# Editing a minibinder against a Vibrio DUF6988 family protein

The target was a DUF6988 family protein from Vibrio.

Target sequence: MTTIEKSFELSKDISKSLEGLTTSSDDKLLFPGLFHSLVIEHHRSIIVLCERQLYSSAASLIRPVFESYVKGLWFAEFAEESDFEKLRNDEFNKEFFKLVNALDKKIIMALKQQKNDIGLI

Starting minibinder sequence: EKKSDSSSSDGIDIIIMVTAIPAAGSAVFILYYLNKKNKKKKDDDKEDEKVKKLLKKIIKRLKDFLN

Structure prediction before any mutation:
């Protein structure tokens, strides 16, 4: 199978896995879900644009994919009520690299903890 | 003369590969976090097994894709 064909199969499996899920009324679940849904939509759009040989348009979505992914993770792990209020009012303006740095630190700390839990330091 | 046809094809494959990883990660997040926490009834072993099967399938598909 070509890379495009494999990618469509992955996108189909993702869509099937999510079929029937309901949205939450809780902001702490709703907004991360919306960002992650946008990631999935952008990924599908990239595949379609590549299939149509619209490569510059597909490439333009790479950054939105990663931005939406990082925001989805950040709002799930770090966002406080004031951040959700800002997001609802289109006033959320935290710099992207700060979102990445916060997540990066948490991942590094989690990996260190996992090594310690295995034992023999 | 022109060269680099494989360079064009490699670029497309890279774009698709690097975006497939966050797409699978987002699907895992939605299945794990939103499905379980949104419904939360915690004692539904059948629902938990269904979610585990879906997560394993997505991860397997991603591994096959990156291979």
């Amino acid at each position: 199978m070509t890379t495009i064909e494999k990618s469509f199969e992955l996108s189909k499996d993702i869509s099937k896995s999510l079929e029937g899920l309901t949205t939450s009324s809780d902001d702490k679940l709703l907004f991360p879900g919306l960002f992650h849904s946008l990631v999935i939509e952008h990924h599908r759009s990239i595949i379609v644009l590549c299939e149509r040989q619209l490569y510059s348009s597909a490439a333009s979505l790479i950054r939105p994919v990663f931005e939406s992914y990082v925001k989805g993770l950040w709002f799930a792990e770090f966002a406080e009520e004031s951040d959700f209020e800002k997001l609802r009012n289109d006033e959320f303006n935290k710099e992207f690299f700060k979102l990445v740095n916060a997540l990066d630190k948490k991942i590094i700390m989690a990996l260190k903890q996992q090594k310690n839990d295995i034992g023999l330091i | 003369e022109k060269k680099s046809d494989s360079s064009s094809s490699d670029g497309i494959d890279i774009i698709i590969m690097v975006t497939a990883i966050p797409a699978a990660g987002s699907a895992v997040f939605i299945l794990y976090y939103l499905n379980k926490k949104n419904k939360k009834k915690k004692d539904d072993d059948k629902e938990d097994e269904k979610v585990k099967k879906l997560l394993k399938k997505i991860i397997k598909r991603l591994k096959d894709f990156l291979n």

All structures and effects on binding came from computational prediction rather than measurement.

## Round 1: A27R

Binder A27, in the first helix, rested against target I14. Engineered into the starting sequence, A27R loosened predicted binding sharply. The binder could no longer be placed reliably, probably because a long, charged side chain did not fit this hydrophobic spot. The starting design remained the parent sequence.

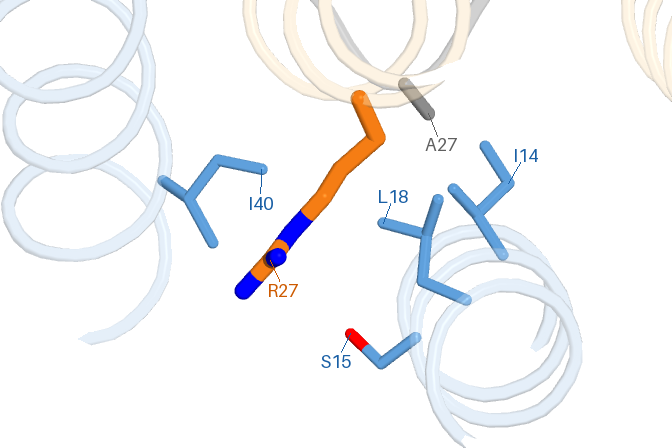
A27R near target I14, S15, L18 and I40, with the old side chain gray, the new one orange and target residues blue. Dashes in these pictures mark polar contacts in a single prediction; the text counts only contacts that most of the models share.

## Round 2: A23L/N35I/L54H

Binder A23 touched target H43, N35 had no stable partner, and L54, in the second helix, met target S17. Under A23L/N35I/L54H, the predicted interface became much weaker, and the edits were dropped. No dependable binding mode emerged. Leucine may have crowded target H43, but its effect could not be separated from the others.

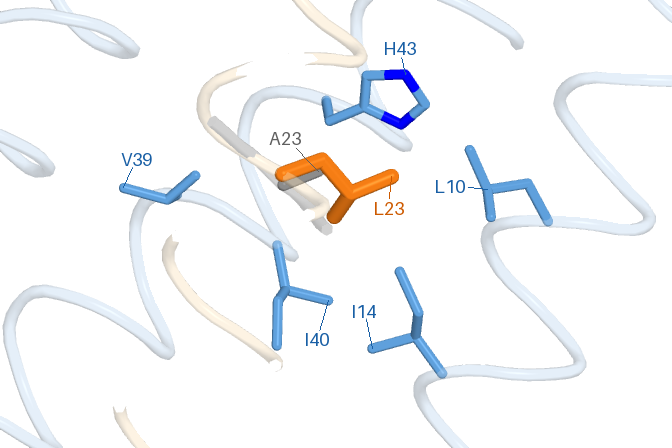
A23L with target L10, I14, V39, I40 and H43.

## Round 3: D13Q/S26L/F29Q

Binder D13 hydrogen-bonded to target T3. Binder S26 hydrogen-bonded to target H36 and touched V39 and I40, while binder F29 lay against target P32, H36, L73 and A76. The D13Q/S26L/F29Q variant showed greatly reduced predicted binding and was discarded. Its position on the target was uncertain. Losing the serine hydroxyl, the aromatic ring or the aspartate could each have contributed.

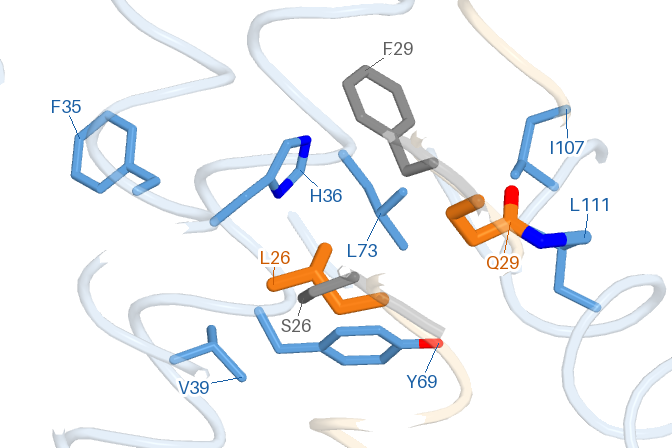
S26L and F29Q with target F35, H36, V39, Y69, L73, I107 and L111.

## Round 4: T19R/A20R

Binder T19 sat against target I46, I62 and V65, and binder A20 grazed target L10 and H43. Honestly, the T19R/A20R mutant looked like a large step backward in the prediction, and the parent sequence stood. No convincing complex formed, plausibly because adjacent arginines brought too much bulk and charge to a mostly nonpolar surface.

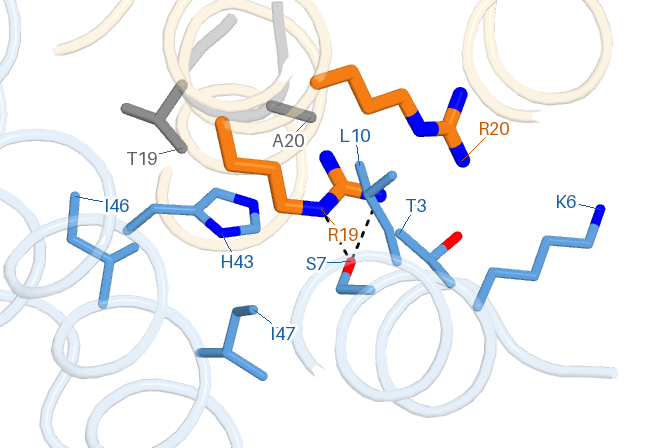
T19R and A20R with target T3, K6, S7, L10, H43, I46 and I47.

## Round 5: I15W/T19L

Binder I15 touched target I62, and binder T19 met target I46, I62 and V65. Engineered into the parent sequence, I15W/T19L roughly preserved predicted binding and was not kept. Both new side chains retained the old partners and reached target F66. Elsewhere, binder D13 lost its hydrogen bond to target T3, and binder I16 and F65 lost target I4 and T3, respectively. The gains and losses may have cancelled.

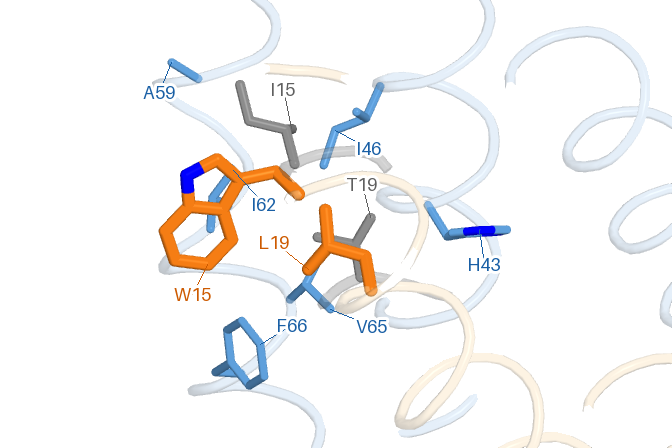
I15W and T19L with target H43, I46, A59, I62, V65 and F66.

## Round 6: I16E/A23L/L31E

Binder I16 contacted target T3, I4 and C50, binder A23 met target H43, and binder L31 lay on target S17 and L18. Under I16E/A23L/L31E, the modelled interface became weaker, so the parent sequence stayed. The placement was too uncertain to read contacts. Burying glutamates where hydrophobic residues had sat was a likely cost, although A23L could also have mattered.

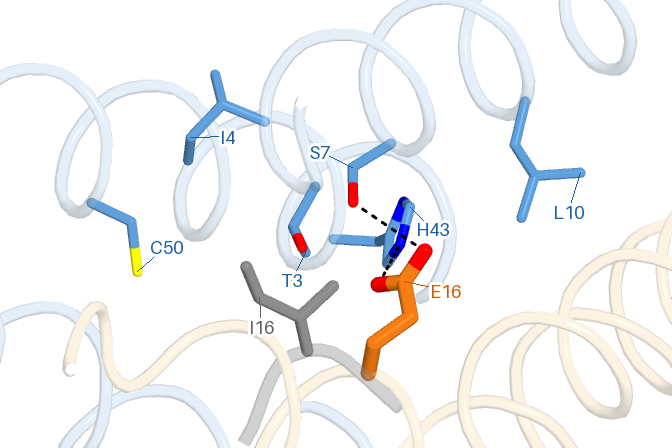
I16E with target T3, I4, S7, L10, H43 and C50.

## Round 7: Y33E/D64M

Binder Y33 and D64 only brushed target L29 and K6, respectively. The Y33E/D64M variant showed essentially unchanged predicted binding and was not carried forward. Binder E33 settled against target L29, M64 found no lasting partner, and binder R61 gained target E9. Both edited positions seemed peripheral in this background.

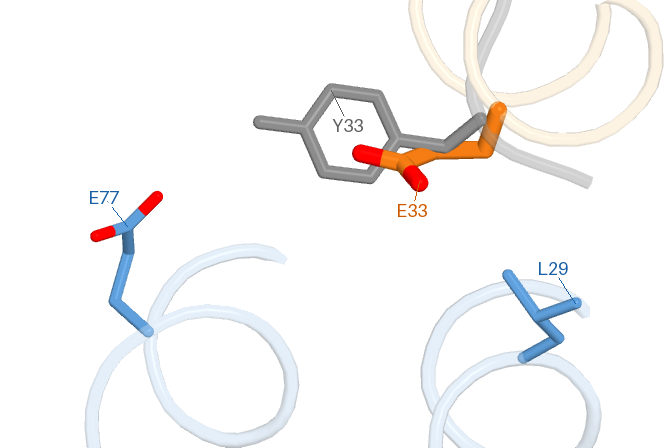
Y33E with target L29 and E77.

## Round 8: I12P/T19A/N38A

Binder I12 lay against target C50 and Y55, binder T19 met target I46, I62 and V65, and binder N38 skimmed target L29. The I12P/T19A/N38A mutant looked like a wash in the prediction, leaving the parent sequence in place. P12 kept only target Y55, A19 kept only target I46, and A38 still skimmed target L29. Binder I15 gained target A58 and A59, and binder V18 gained target I62, so neighbours may have compensated for the smaller side chains.

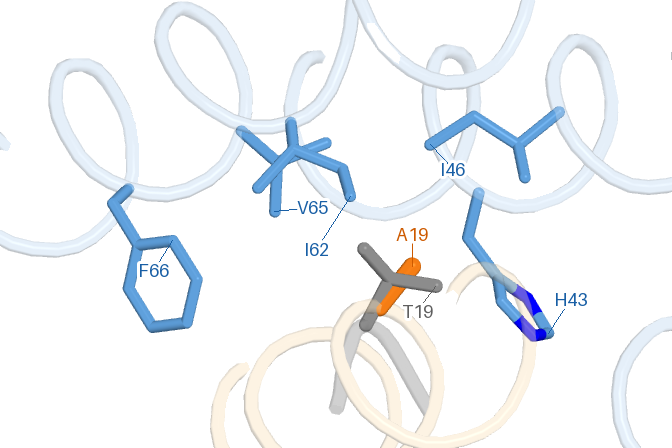
T19A with target H43, I46, I62, V65 and F66.

## Round 9: I16L/P22F

Binder I16 touched target T3, I4 and C50, while binder P22, within the first helix, faced target V65, F66 and Y69. Engineered into the parent sequence, I16L/P22F tightened predicted binding, and both edits were carried forward.

L16 exchanged target C50 for I47, F22 kept the proline's partners, and binder T19 lost target I62 and V65. Phenylalanine may have filled the aromatic patch better while restoring the backbone hydrogen bond that proline denies a helix. Neither edit was tested alone.

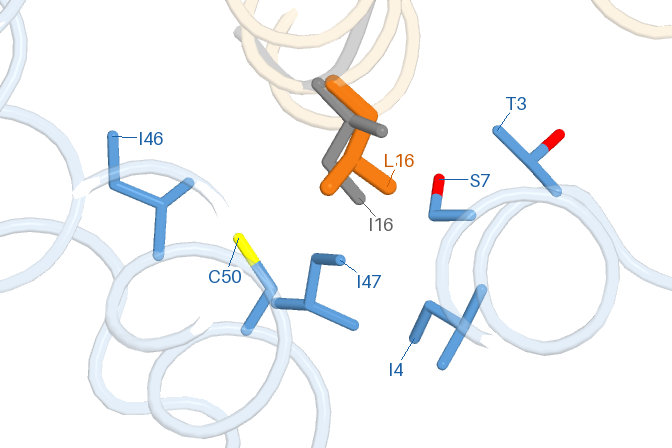
I16L with target T3, I4, S7, I46, I47 and C50.

## Round 10: K3F/V18I/K57F

Binder K3, in a loop, and V18, in the first helix, had no consistent target contact. Binder K57, in the second helix, formed a salt bridge with target D13. Under K3F/V18I/K57F, the predicted interface became stronger, and this became the parent sequence.

F3 and I18 found no regular partners, while F57 lay against target D13 without the salt bridge. Binder R61 shifted its packing from target L10 to D13, binder F65 gained target L10, and binder L16 lost target I4. The ring may have helped seat the second helix, though this round could not apportion credit.

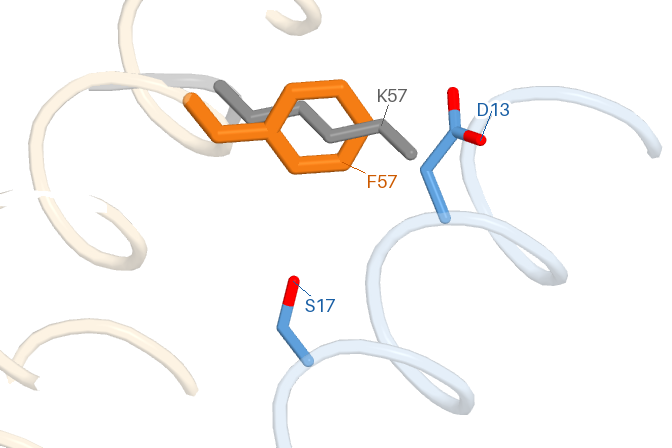
K57F with target D13 and S17.

## Round 11: A27V

In this parent sequence, binder A27 lightly touched target I14, L18 and I40. The A27V variant showed reduced predicted binding and was rejected. Valine pressed more closely on those residues, and binder I58 gained target D13 and I14, so the contacts alone did not explain the loss. Together with A27R, the result suggested a space suited to a very small side chain.

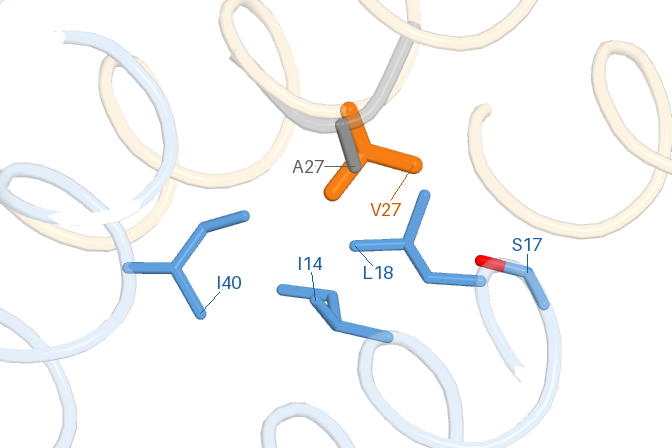
A27V with target I14, S17, L18 and I40.

## Round 12: T19I/A20V/F29W

Binder T19 met target I46, binder A20 grazed target L10 and H43, and binder F29 contacted target H36, L73 and A76. Honestly, the T19I/A20V/F29W mutant looked like a step backward in predicted binding, and it was set aside.

I19 added target H43, I62 and V65, V20 engaged target L10, and W29 traded target L73 for P32. Binder L16 regained target I4. The extra bulk may have disturbed the helix's fit, but no single edit could be blamed.

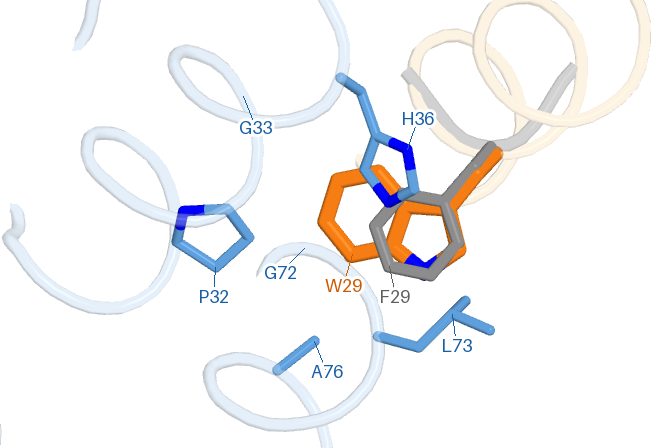
F29W with target P32, G33, H36, G72, L73 and A76.

## Round 13: F57K

Binder F57 rested against target D13. Engineered into the parent sequence, the F57K reversion loosened predicted binding, so phenylalanine stayed. Lysine made only glancing contact with target D13 and did not recover its salt bridge. Binder F65 lost target L10, while binder L16 gained target I4. This isolated a benefit of F57 over lysine, perhaps through better seating of the second helix.

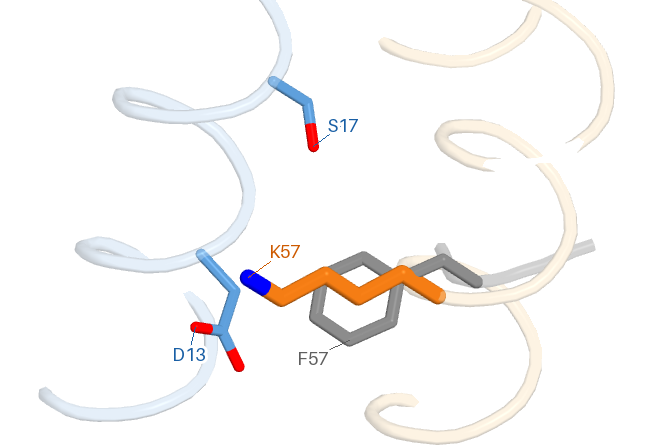
F57K with target D13 and S17.

## Round 14: I30Y

Binder I30, in the first helix, touched target L18 and H36. Under I30Y, the computed interface became stronger, and the edit joined the parent sequence.

Y30 hydrogen-bonded to the backbone of target L29 and lay against P32, G33 and H36. Binder A27 gained target L18, and binder S26 exchanged target I40 for Y69. Tyrosine probably suited this site because its flat ring could cover the shallow surface at a glycine while its hydroxyl reached the backbone.

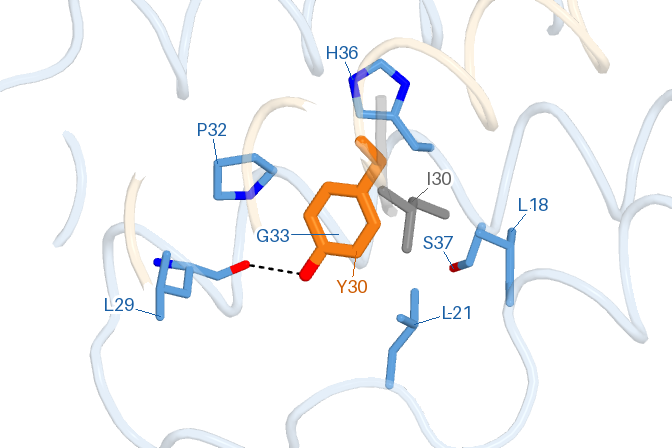
I30Y with target L18, L21, L29, P32, G33, H36 and S37.

## Round 15: R61L/F65S

In the second helix, binder R61 formed a salt bridge with target D13, and binder F65 covered target T3, K6, S7 and L10. The R61L/F65S variant showed greatly reduced predicted binding and was discarded.

L61 met target L10, but S65 had no persistent contact. Binder I58 lost target S17, and binder L16 gained target I4. Removing the charge pair and the ring together probably weakened this helix's hold, with each edit's share unresolved.

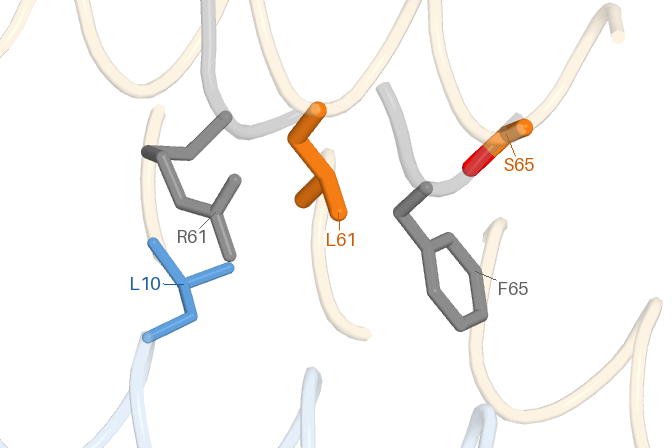
R61L and F65S with target L10, the old binder superimposed on the new pose.

## Round 16: I12A/L62S

Binder I12 contacted target C50 and Y55, and binder L62 just reached target L10. The I12A/L62S mutant looked like a large step backward in the prediction and was not kept.

A12 retained only target Y55, and S62 still grazed target L10. Binder S8, L16 and T19 gained target Y55, C50 and H43, respectively. These contacts did not explain the drop, since I12P had also lost target C50 in a neutral variant. L62S may have weakened packing between the binder's own helices, but it was not tested alone.

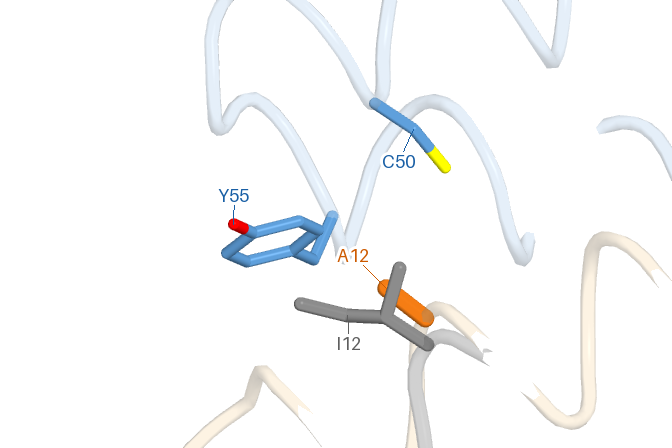
I12A with target C50 and Y55.

## The final design

The best design came from round 14 and carried K3F/I16L/V18I/P22F/I30Y/K57F. Its predicted binding was far better than that of the start, and its interface was modelled with confidence.

Final sequence: EKFSDSSSSDGIDIILMITAIFAAGSAVFYLYYLNKKNKKKKDDDKEDEKVKKLLKFIIKRLKDFLN

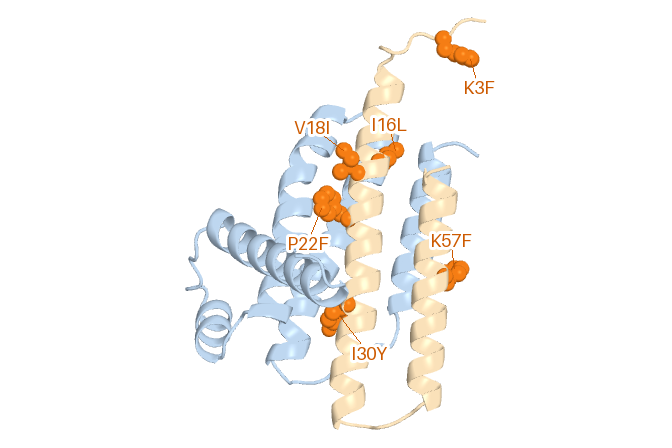
The whole final complex, with the target pale blue, the binder pale orange and side chains that differ from the start as orange spheres.

## What this target wants from a binder

Along the binder's first helix, the predictions favored a largely hydrophobic face with well-placed aromatic rings. Y30 had the clearest support, covering target P32, G33 and H36 and bonding to the L29 backbone. L16 and F22 were favored as a pair, the former at target T3 and I47 and the latter at target V65, F66 and Y69. Binder S26 and F29 stayed against target H36, though neither was tested alone. Between the large residues, binder position 27 did best as alanine, and positions 20 and 23 may also need to stay small. Position 19 accepted leucine or alanine in combined edits.

On the second helix, the predictions favored F57 against target D13, along with keeping the R61 salt bridge and the F65 ring over target T3, K6, S7 and L10. Binder L62 was probably worth preserving too, whereas K3F and V18I had no demonstrated benefit of their own.

The predictions argued against enlarging A27 and against stripping R61 and F65 together. They also disfavored variants that put charge into the hydrophobic face at binder positions 16, 19, 20, 27 or 31, although most of that evidence came from combined edits.